# Nanobody design review: a Burkholderiaceae Rrf2 family regulator

The target was an Rrf2 family transcriptional regulator from Burkholderiaceae.

Target sequence: MRLTDYTDYSLRVMLYLAVRGEGLATIQEISDAYGISKNHLMKVVQQLGELGWVDTVRGRNGGLRLFPASLELTVGQVVRATESDFALVGCFATDGGESRGCVIEPQCRLKGVLAAARDAFFAELDRHRLGELAEPASPLAALLGIRPVVPVRAESSPDDPSATAEPPSAAG

Starting nanobody, numbered sequentially along the chain: QVQLVESGGGLVQVGGSLRLSCVVSGSISSVSIMGWYRQAPGKRREMVADILSNGYTTYAGSVKGRFTISRDNAKKTSYLQMNNVKPEDTGVYYCRLLDRGSYWGQGTQVTVSS

Predicted starting complex, target first:
């Protein structure tokens, strides 16, 4: 069992943008960081833009960034949105048309076991938000070839210490 | 301008059922994520359920099999059907919309009584 290239690349693009933080990234710099072709990344970025997760800014100084709310997405939400199905075996076919004749299906407990395994897979992915995976940013930025952001003053944020992915009031 | 308004909260007996609604004012995309969260007194707000644009649903373990989330895009509405409710389901229920930004409703109280 393997995730598709679109899911894999989608997660990588979003992680890159989360680690990069402020500013706009180019498709070229992401291509260079991961060794993924620009053609594949262009298609992935288009999909992420259509999903409303990546902001694509046009123009000479344009580029890519995450919408701030995208840091709150779980890995499981991304995988479910980018994968077409998770039918592990033929008897999982949910379209009603192609249940491949399993002779034990009336008494089969294996289907329930495999469904529970798939549910556990997503339960684990749903425990991890993209913003969480981008921490600590400095070591990841170094591995990705991103210049580290040097804080102007290391003590207090000039604006608000609530920099977590979930604010206490309704907001992203 | 996006606003979310919950309704349908109130008192419900243990084992009973209640249906919450959340109406979105303003534009939403076909790719939005709609969700329900809840907060009991003195506790953090927790996810109850969400529904993605492709129809996938996710539930907190404590409500799986008892609650069902659904959406009606024509009415810009999400629903949380709460069945076989328990005292621990008591709290303020908030709807959430994730559609390029993150938006929350004002909350609706659900109280489960014996």
């Amino acid at each position: 069992m393997r995730l598709t290239d679109y899911t894999d690349y989608s997660l990588r693009v979003m992680l890159y943008l989360a680690v990069r933080g402020e500013g706009l990234a180019t498709i070229q710099e992401i291509s260079d960081a991961y060794g993924i072709s620009k053609n594949h990344l262009m298609k992935v970025v288009q999909q992420l833009g259509e999903l409303g997760w990546v902001d694509t800014v046009r123009g000479r100084n344009g580029g890519l960034r995450l919408f701030p709310a995208s840091l709150e997405l779980t890995v499981g939400q991304v995988v479910r949105a980018t994968e077409s199905d998770f039918a592990l075996v033929g008897c999982f076919a949910t379209d009603g048309g192609e249940s491949r004749g399993c002779v034990i299906e009336p008494q089969c407990r294996l289907k329930g076991v495999l469904a529970a395994a798939r549910d556990a897979f997503f339960a684990e992915l749903d425990r991890h938000r993209l913003g969480e995976l981008a921490e600590p940013a400095s070591p990841l930025a170094a591995l990705l070839g991103i210049r580290p952001v040097v804080p102007v003053r290391a003590e207090s944020s000039p604006d608000d210490p609530s920099a977590t992915a979930e604010p206490p009031s309704a907001a992203g | 301008q996006v606003q979310l308004v919950e309704s349908g909260g109130g008192l419900v007996q243990v084992g009973g059922s209640l249906r919450l609604s959340c109406v979105v004012s303003g534009s939403i995309s076909s790719v939005s994520i709609m969700g329900w969260y809840r907060q009991a007194p003195g506790k953090r707000r927790e996810m109850v359920a969400d529904i993605l644009s492709n129809g996938y649903t996710t539930y907190a373990g404590s409500v799986k099999g008892r609650f069902t989330i659904s959406r009606d895009n024509a009415k810009k509405t999400s629903y949380l059907q709460m069945n076989n409710v328990k005292p621990e389901d008591t709290g303020v229920y908030y709807c959430r919309l994730l559609d390029r930004g993150s938006y929350w409703g004002q909350g609706t109280q659900v109280t489960v009584s014996s």

None of these binders was made or assayed; all structures and outcomes were computed.

## Step 1: threonine 58 to aspartate, serine 102 to aspartate

With these replacements, the predicted interface was worse than that of the starting design, the initial baseline. Binder Thr58 in CDR2 had hydrogen-bonded to target Arg80, and Ser102 in CDR3 had grazed target Ala69. Aspartate might seem a natural partner for arginine, but the variant gave no reliable pose to explain the loss.

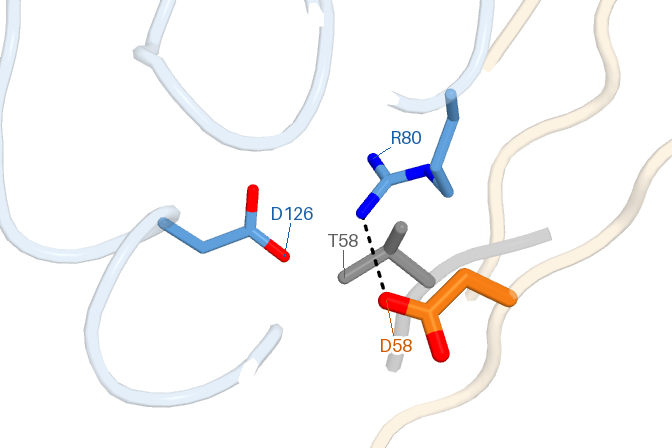
Threonine 58 to aspartate, with the old side chain gray, the new one orange, and target Arg80 and Asp126 blue. Throughout, dashed lines are the polar contacts of just the one model drawn; the text follows the consensus of the predictions, so the two can differ.

## Step 2: tyrosine 56 to tryptophan, glycine 101 to arginine

This pair was computed to be better and became the baseline. In CDR2, Tyr56 had rested against target Arg80 alone, whereas Trp56 also reached Asp85, Phe86 and Phe122. The larger ring plausibly covered this partly aromatic patch more fully. In CDR3, Arg101 only brushed target Ala69, as glycine had, but the pose shifted and binder Arg100 gained a backbone-to-backbone hydrogen bond with Ala69. Either replacement could have contributed.

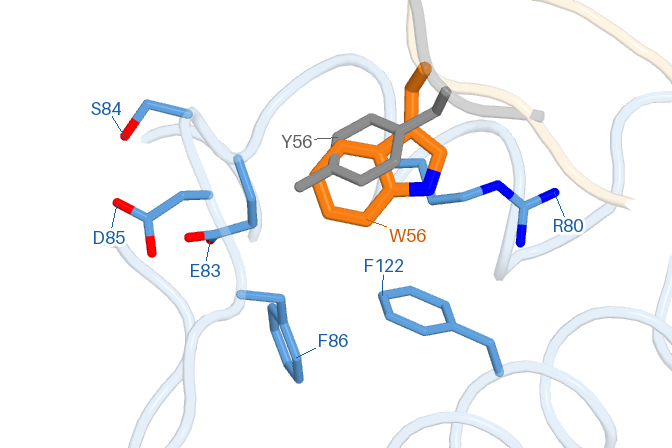
Tyrosine 56 to tryptophan, with target Arg80, Asp85, Phe86 and Phe122.

## Step 3: serine 53 to isoleucine, arginine 100 to isoleucine

The two isoleucines made predicted binding far worse and left the binder's placement uncertain. Ser53 in CDR2 had only skimmed target Leu51, while binder Arg100 had lain against target Phe67 besides bonding to Ala69. A shorter, branched side chain at 100 may have disturbed both contacts.

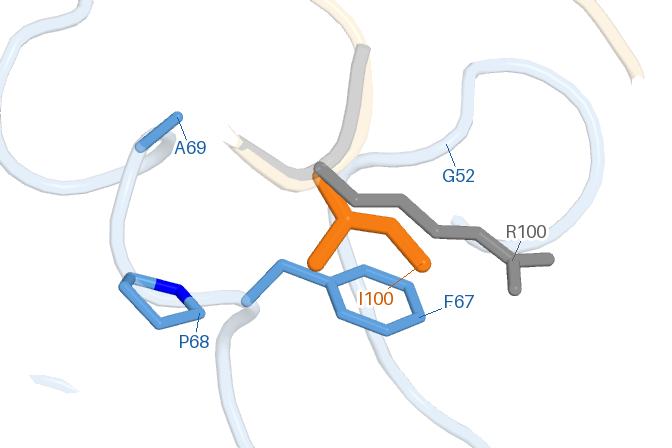
Arginine 100 to isoleucine, overlaid on the earlier pose, with target Phe67 and Ala69.

## Step 4: isoleucine 33 to histidine, serine 102 to valine

So altered, the nanobody was expected to be a far looser partner. Ile33 in CDR1 had packed against target Gln77, and binder Ser102 had lightly touched target Ala69 and Glu72. No dependable pose emerged, though histidine's polar ring may have fitted poorly in isoleucine's space.

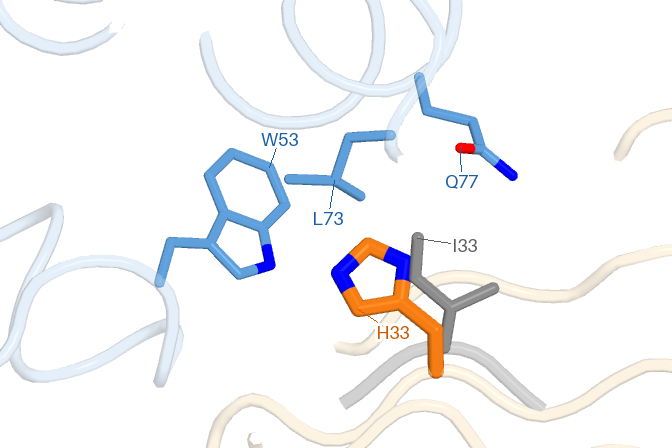
Isoleucine 33 to histidine, overlaid on the earlier pose, with target Trp53, Leu73 and Gln77.

## Step 5: serine 53 to methionine, tryptophan 56 to threonine

These CDR2 replacements greatly weakened modelled binding, leaving no trustworthy pose. Binder Ser53 had made little contact, so the likelier cause was at 56, where threonine was too small to span target Arg80, Asp85, Phe86 and Phe122.

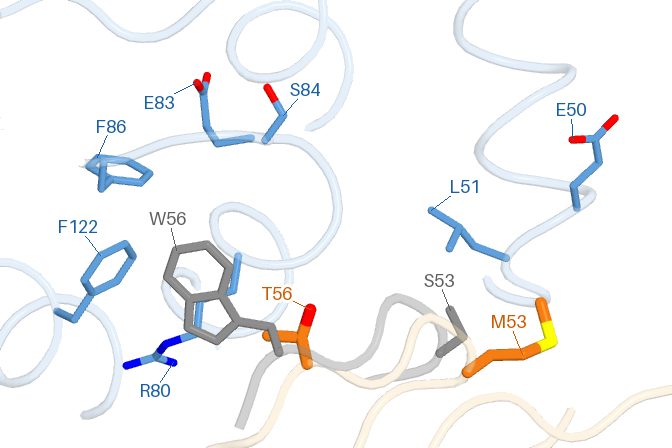
Tryptophan 56 to threonine and serine 53 to methionine, with target Leu51, Arg80, Phe86 and Phe122.

## Step 6: valine 31 to phenylalanine, leucine 52 to tryptophan, leucine 98 to phenylalanine, arginine 100 to histidine

The predicted interface was far worse than the baseline's. Binder Val31 had grazed target Glu50 and Leu51, Leu52 had covered target Arg80 and Ala81, Leu98 had met target Ala69 and Leu73, and Arg100 had leaned on target Phe67. Four new rings across all three CDRs may have crowded the interface, but the variant could not be placed reliably.

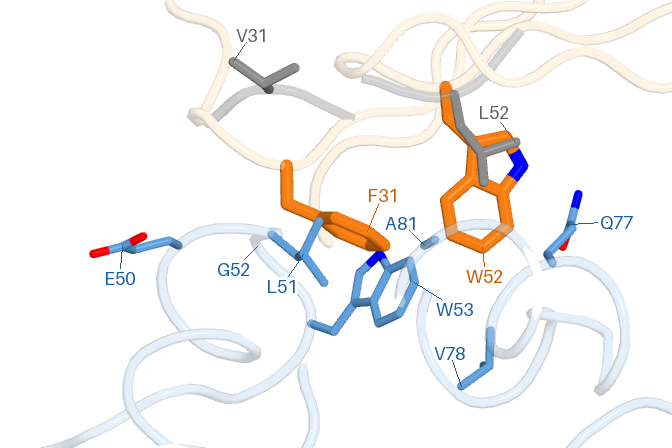
Leucine 52 to tryptophan and valine 31 to phenylalanine, overlaid on the earlier pose, with target Glu50, Leu51, Gln77 and Ala81.

## Step 7: serine 30 to glutamate, isoleucine 33 to valine, threonine 58 to isoleucine, arginine 101 to tyrosine

Against the baseline, this set was computed to be far worse, with no settled pose. Binder Ile58 lacked threonine's hydroxyl for bonding to target Arg80, and Glu30 put negative charge where serine had brushed target Glu50. Binder Val33 also offered less bulk against target Gln77, while position 101 had been peripheral. The effects could not be separated.

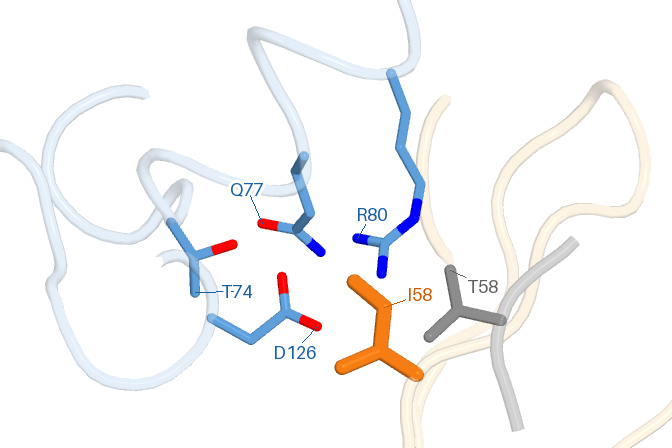
Threonine 58 to isoleucine, with target Gln77, Arg80 and Asp126.

## Step 8: asparagine 54 to aspartate, tryptophan 56 to glutamate

Two acids in CDR2 made expected binding far worse, and no credible pose formed. Binder Asn54 had hydrogen-bonded to the backbone of target Arg80. Losing its amide donor and tryptophan's broad surface probably outweighed any attraction to that arginine.

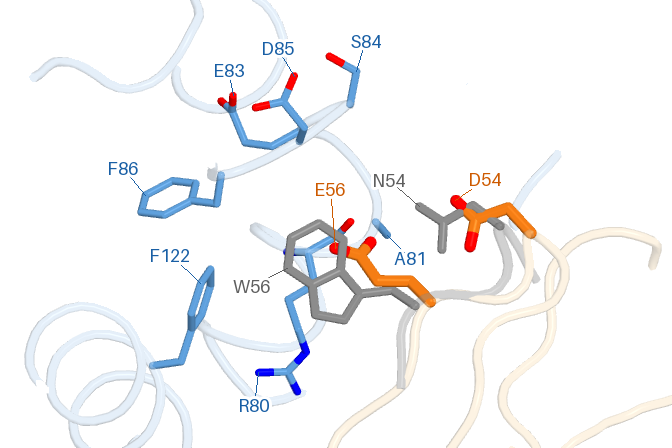
Tryptophan 56 to glutamate and asparagine 54 to aspartate, overlaid on the earlier pose, with target Arg80, Asp85, Phe86 and Phe122.

## Step 9: threonine 57 to proline, serine 102 to isoleucine

This variant was predicted to be a tighter partner and became the baseline. Binder Ile102 packed against target Ala69 and Glu72, which serine had hardly reached, so added nonpolar contact plausibly helped. Pro57, like threonine, made no lasting contact but may have stiffened CDR2.

The pose shifted, and binder Ser32 gained a hydrogen bond to the backbone of target Leu51. Binder Arg100 moved its backbone bond from target Ala69 to Gly52, and binder Arg96 lost its salt bridge with target Glu72.

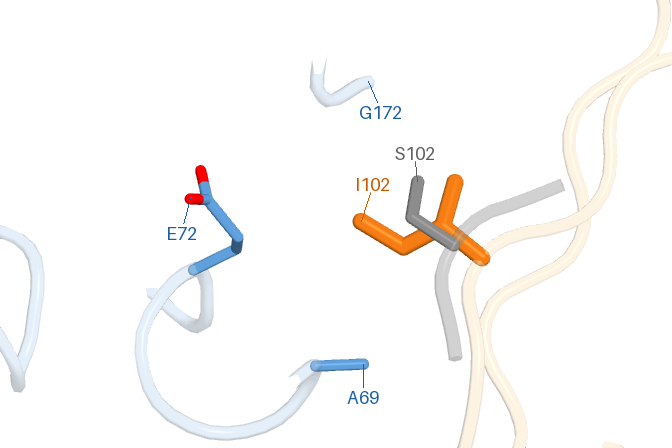
Serine 102 to isoleucine, with target Ala69 and Glu72.

## Step 10: serine 29 to threonine, valine 31 to threonine

These CDR1 replacements weakened predicted binding. Position 29 stayed out of steady contact, while Thr31, unlike valine, packed against target Leu51 and hydrogen-bonded to the Glu50 and Leu51 backbone. However, the pose moved, and binder Ser32 lost its hydrogen bonds to target Leu51 and Trp53 and its packing against Trp53. The trade apparently cost more than it returned.

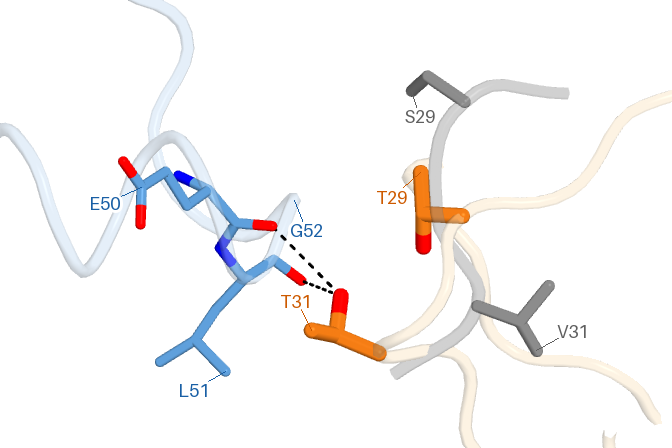
Valine 31 to threonine and serine 29 to threonine, with target Glu50, Leu51 and Gly52.

## Step 11: serine 32 to alanine, arginine 100 to leucine

The modelled interface was far worse than the baseline's, with no convincing pose. Alanine removed the binder hydroxyl beside target Leu51 and Trp53, and leucine shortened and neutralized the side chain lying along target Gly52 and Phe67. Either loss could have been responsible.

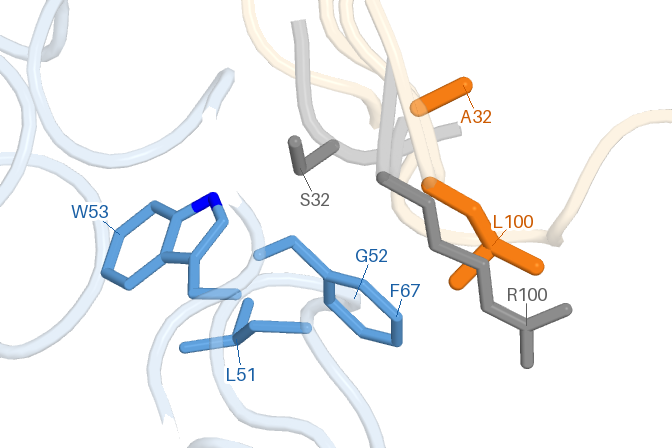
Arginine 100 to leucine and serine 32 to alanine, with target Leu51, Gly52, Trp53 and Phe67.

## Step 12: valine 31 to threonine, serine 32 to alanine, arginine 96 to lysine, tyrosine 103 to phenylalanine

This set was computed to be better than the baseline, and all four replacements were carried forward. Binder Thr31 again bonded to the target backbone at Glu50 and Leu51, while binder Ala32, Lys96 and Phe103 made no steady contacts. In the shifted pose, binder Thr58 gained packing against target Arg80, Ile33 eased off target Gln77, and Arg100 lost its backbone bond to target Gly52.

Each CDR1 replacement had earlier appeared in a losing variant. Perhaps hydroxyls at 31 and 32 competed for the same target backbone and one sufficed, although the CDR3 replacements may also have mattered.

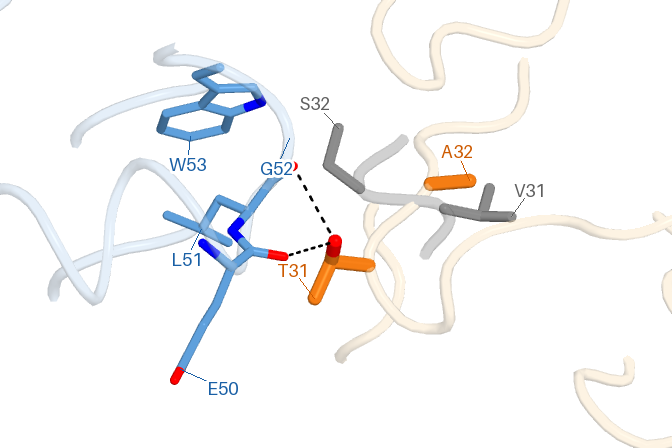
Valine 31 to threonine and serine 32 to alanine, with target Glu50, Leu51 and Trp53.

## Step 13: isoleucine 33 to phenylalanine, aspartate 50 to lysine

This pair made predicted binding far worse and left the pose unresolved. Asp50 in CDR2 had hydrogen-bonded to target Gln77, and binder Ile33 had brushed target Trp53, Leu73 and Gln77. Lysine's side chain could not accept that bond, and phenylalanine may have been too bulky.

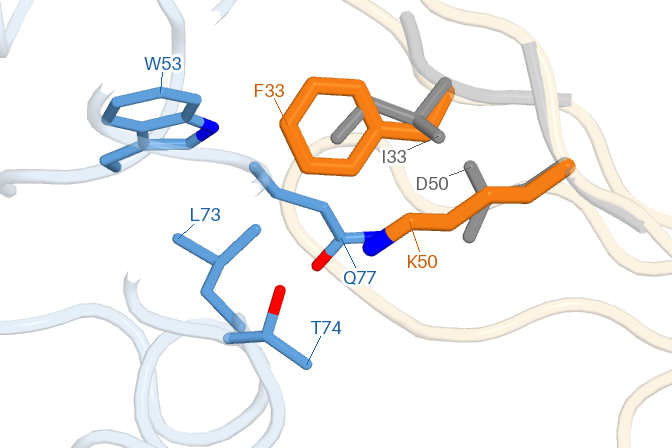
Isoleucine 33 to phenylalanine and aspartate 50 to lysine, overlaid on the earlier pose, with target Trp53, Leu73 and Gln77.

## Step 14: arginine 100 to valine, isoleucine 102 to tyrosine

With these CDR3 replacements, the nanobody was expected to be a much looser partner. Valine probably lacked the reach for target Gly52 and Phe67, and tyrosine may have fitted poorly against target Ala69 and Glu72. There was no reliable pose to confirm either idea.

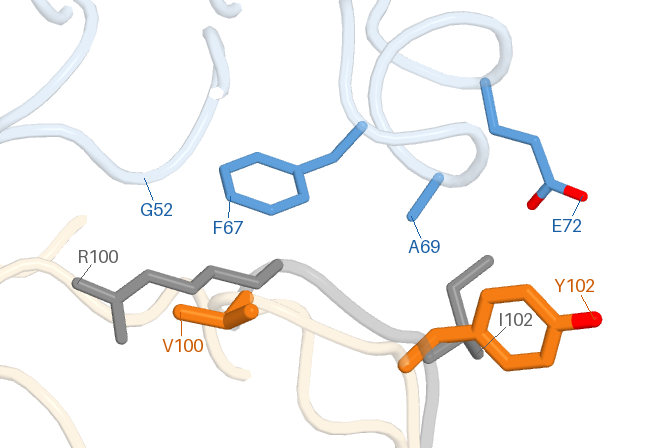
Isoleucine 102 to tyrosine and arginine 100 to valine, overlaid on the earlier pose, with target Gly52, Phe67, Ala69 and Glu72.

## Step 15: leucine 52 to glutamine, threonine 58 to serine

These replacements left predicted binding about the same, and the baseline was kept. Binder Gln52 retained target Arg80 but exchanged Ala81 for packing against Gln77 and a hydrogen bond to its backbone. Binder Ser58 bonded to target Asp126 instead of Arg80. Elsewhere in the binder, Ile33 regained target Gln77 and Thr31 lost its bond to target Glu50. Gains and losses seemingly cancelled.

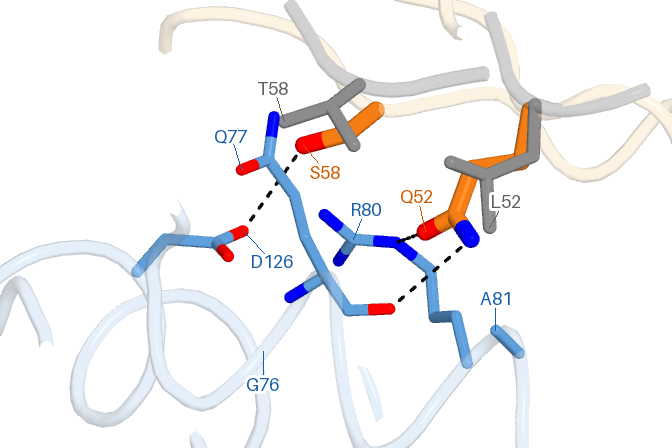
Leucine 52 to glutamine and threonine 58 to serine, with target Gln77, Arg80, Ala81 and Asp126.

## Step 16: arginine 100 to phenylalanine, isoleucine 102 to phenylalanine

The computed interface was far worse than the baseline's. Binder Phe100 kept target Phe67 but lost Gly52, and binder Phe102 kept target Ala69 but lost Glu72. The rigid rings may have caused the accompanying pose shift, in which binder Thr31 lost its bond to target Glu50 and binder Thr58 its packing against target Arg80.

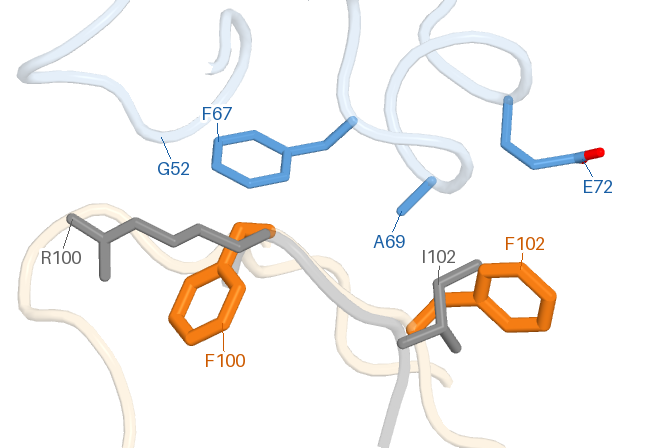
Arginine 100 to phenylalanine and isoleucine 102 to phenylalanine, with target Gly52, Phe67, Ala69 and Glu72.

## Step 17: threonine 31 to valine, tryptophan 56 to phenylalanine, leucine 98 to proline, arginine 100 to lysine

Relative to the baseline, this set was predicted to be far worse, with no dependable pose. In the binder, Val31 lacked the bonding hydroxyl, Phe56 offered a smaller ring, and Lys100 kept arginine's charge without its flat guanidinium group. Proline may also have distorted CDR3 where Leu98 had met target Leu73. No single cause was isolated.

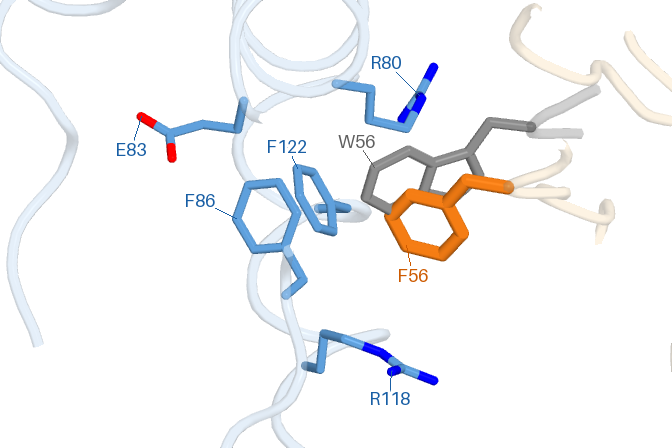
Tryptophan 56 to phenylalanine, with target Arg80, Phe86 and Phe122.

## The final design and what the target wanted

The best design came from step 12 and included the replacements from steps 2 and 9. Its predicted binding was far better than the starting design's, with moderate confidence in the modelled interface.

Final sequence: QVQLVESGGGLVQVGGSLRLSCVVSGSISSTAIMGWYRQAPGKRREMVADILSNGWPTYAGSVKGRFTISRDNAKKTSYLQMNNVKPEDTGVYYCKLLDRRIFWGQGTQVTVSS

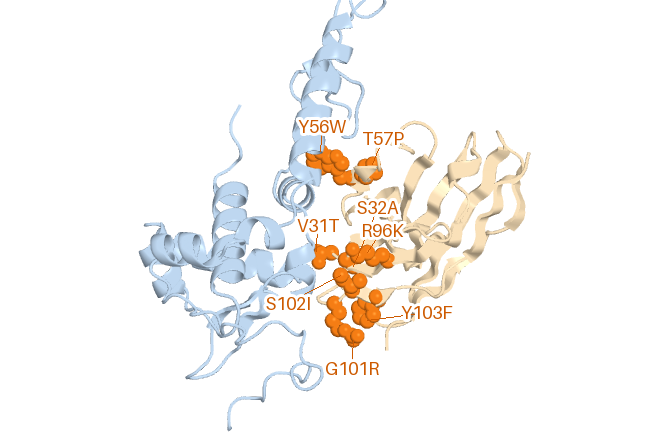
The final complex, with the target pale blue, the binder pale orange and side chains that differ from the start as orange spheres.

The predictions favored a CDR2 gathered around target Arg80, with a broad tryptophan at binder position 56 reaching target Phe86 and Phe122, an amide at 54 and a small hydroxyl side chain at 58. Leucine suited position 52, though glutamine was tolerated alongside Ser58. Binder Asp50 bonded to target Gln77, and framework Lys64, never varied, formed a salt bridge with target Asp119.

In CDR1, they favored one hydroxyl facing the target backbone at Glu50 and Leu51, supplied by Thr31 beside a small Ala32. In CDR3, they favored aliphatic Leu98 and Ile102 against target Leu73, Ala69 and Glu72, and Arg100 along target Gly52 and Phe67.

Every variant that replaced binder Arg100 or shrank Trp56 was predicted to be far worse. The predictions also disfavored new acids in CDR2, lysine at 50, and aromatic rings at 33 or 102. Because replacements always came in groups, these preferences for single positions remained inferences.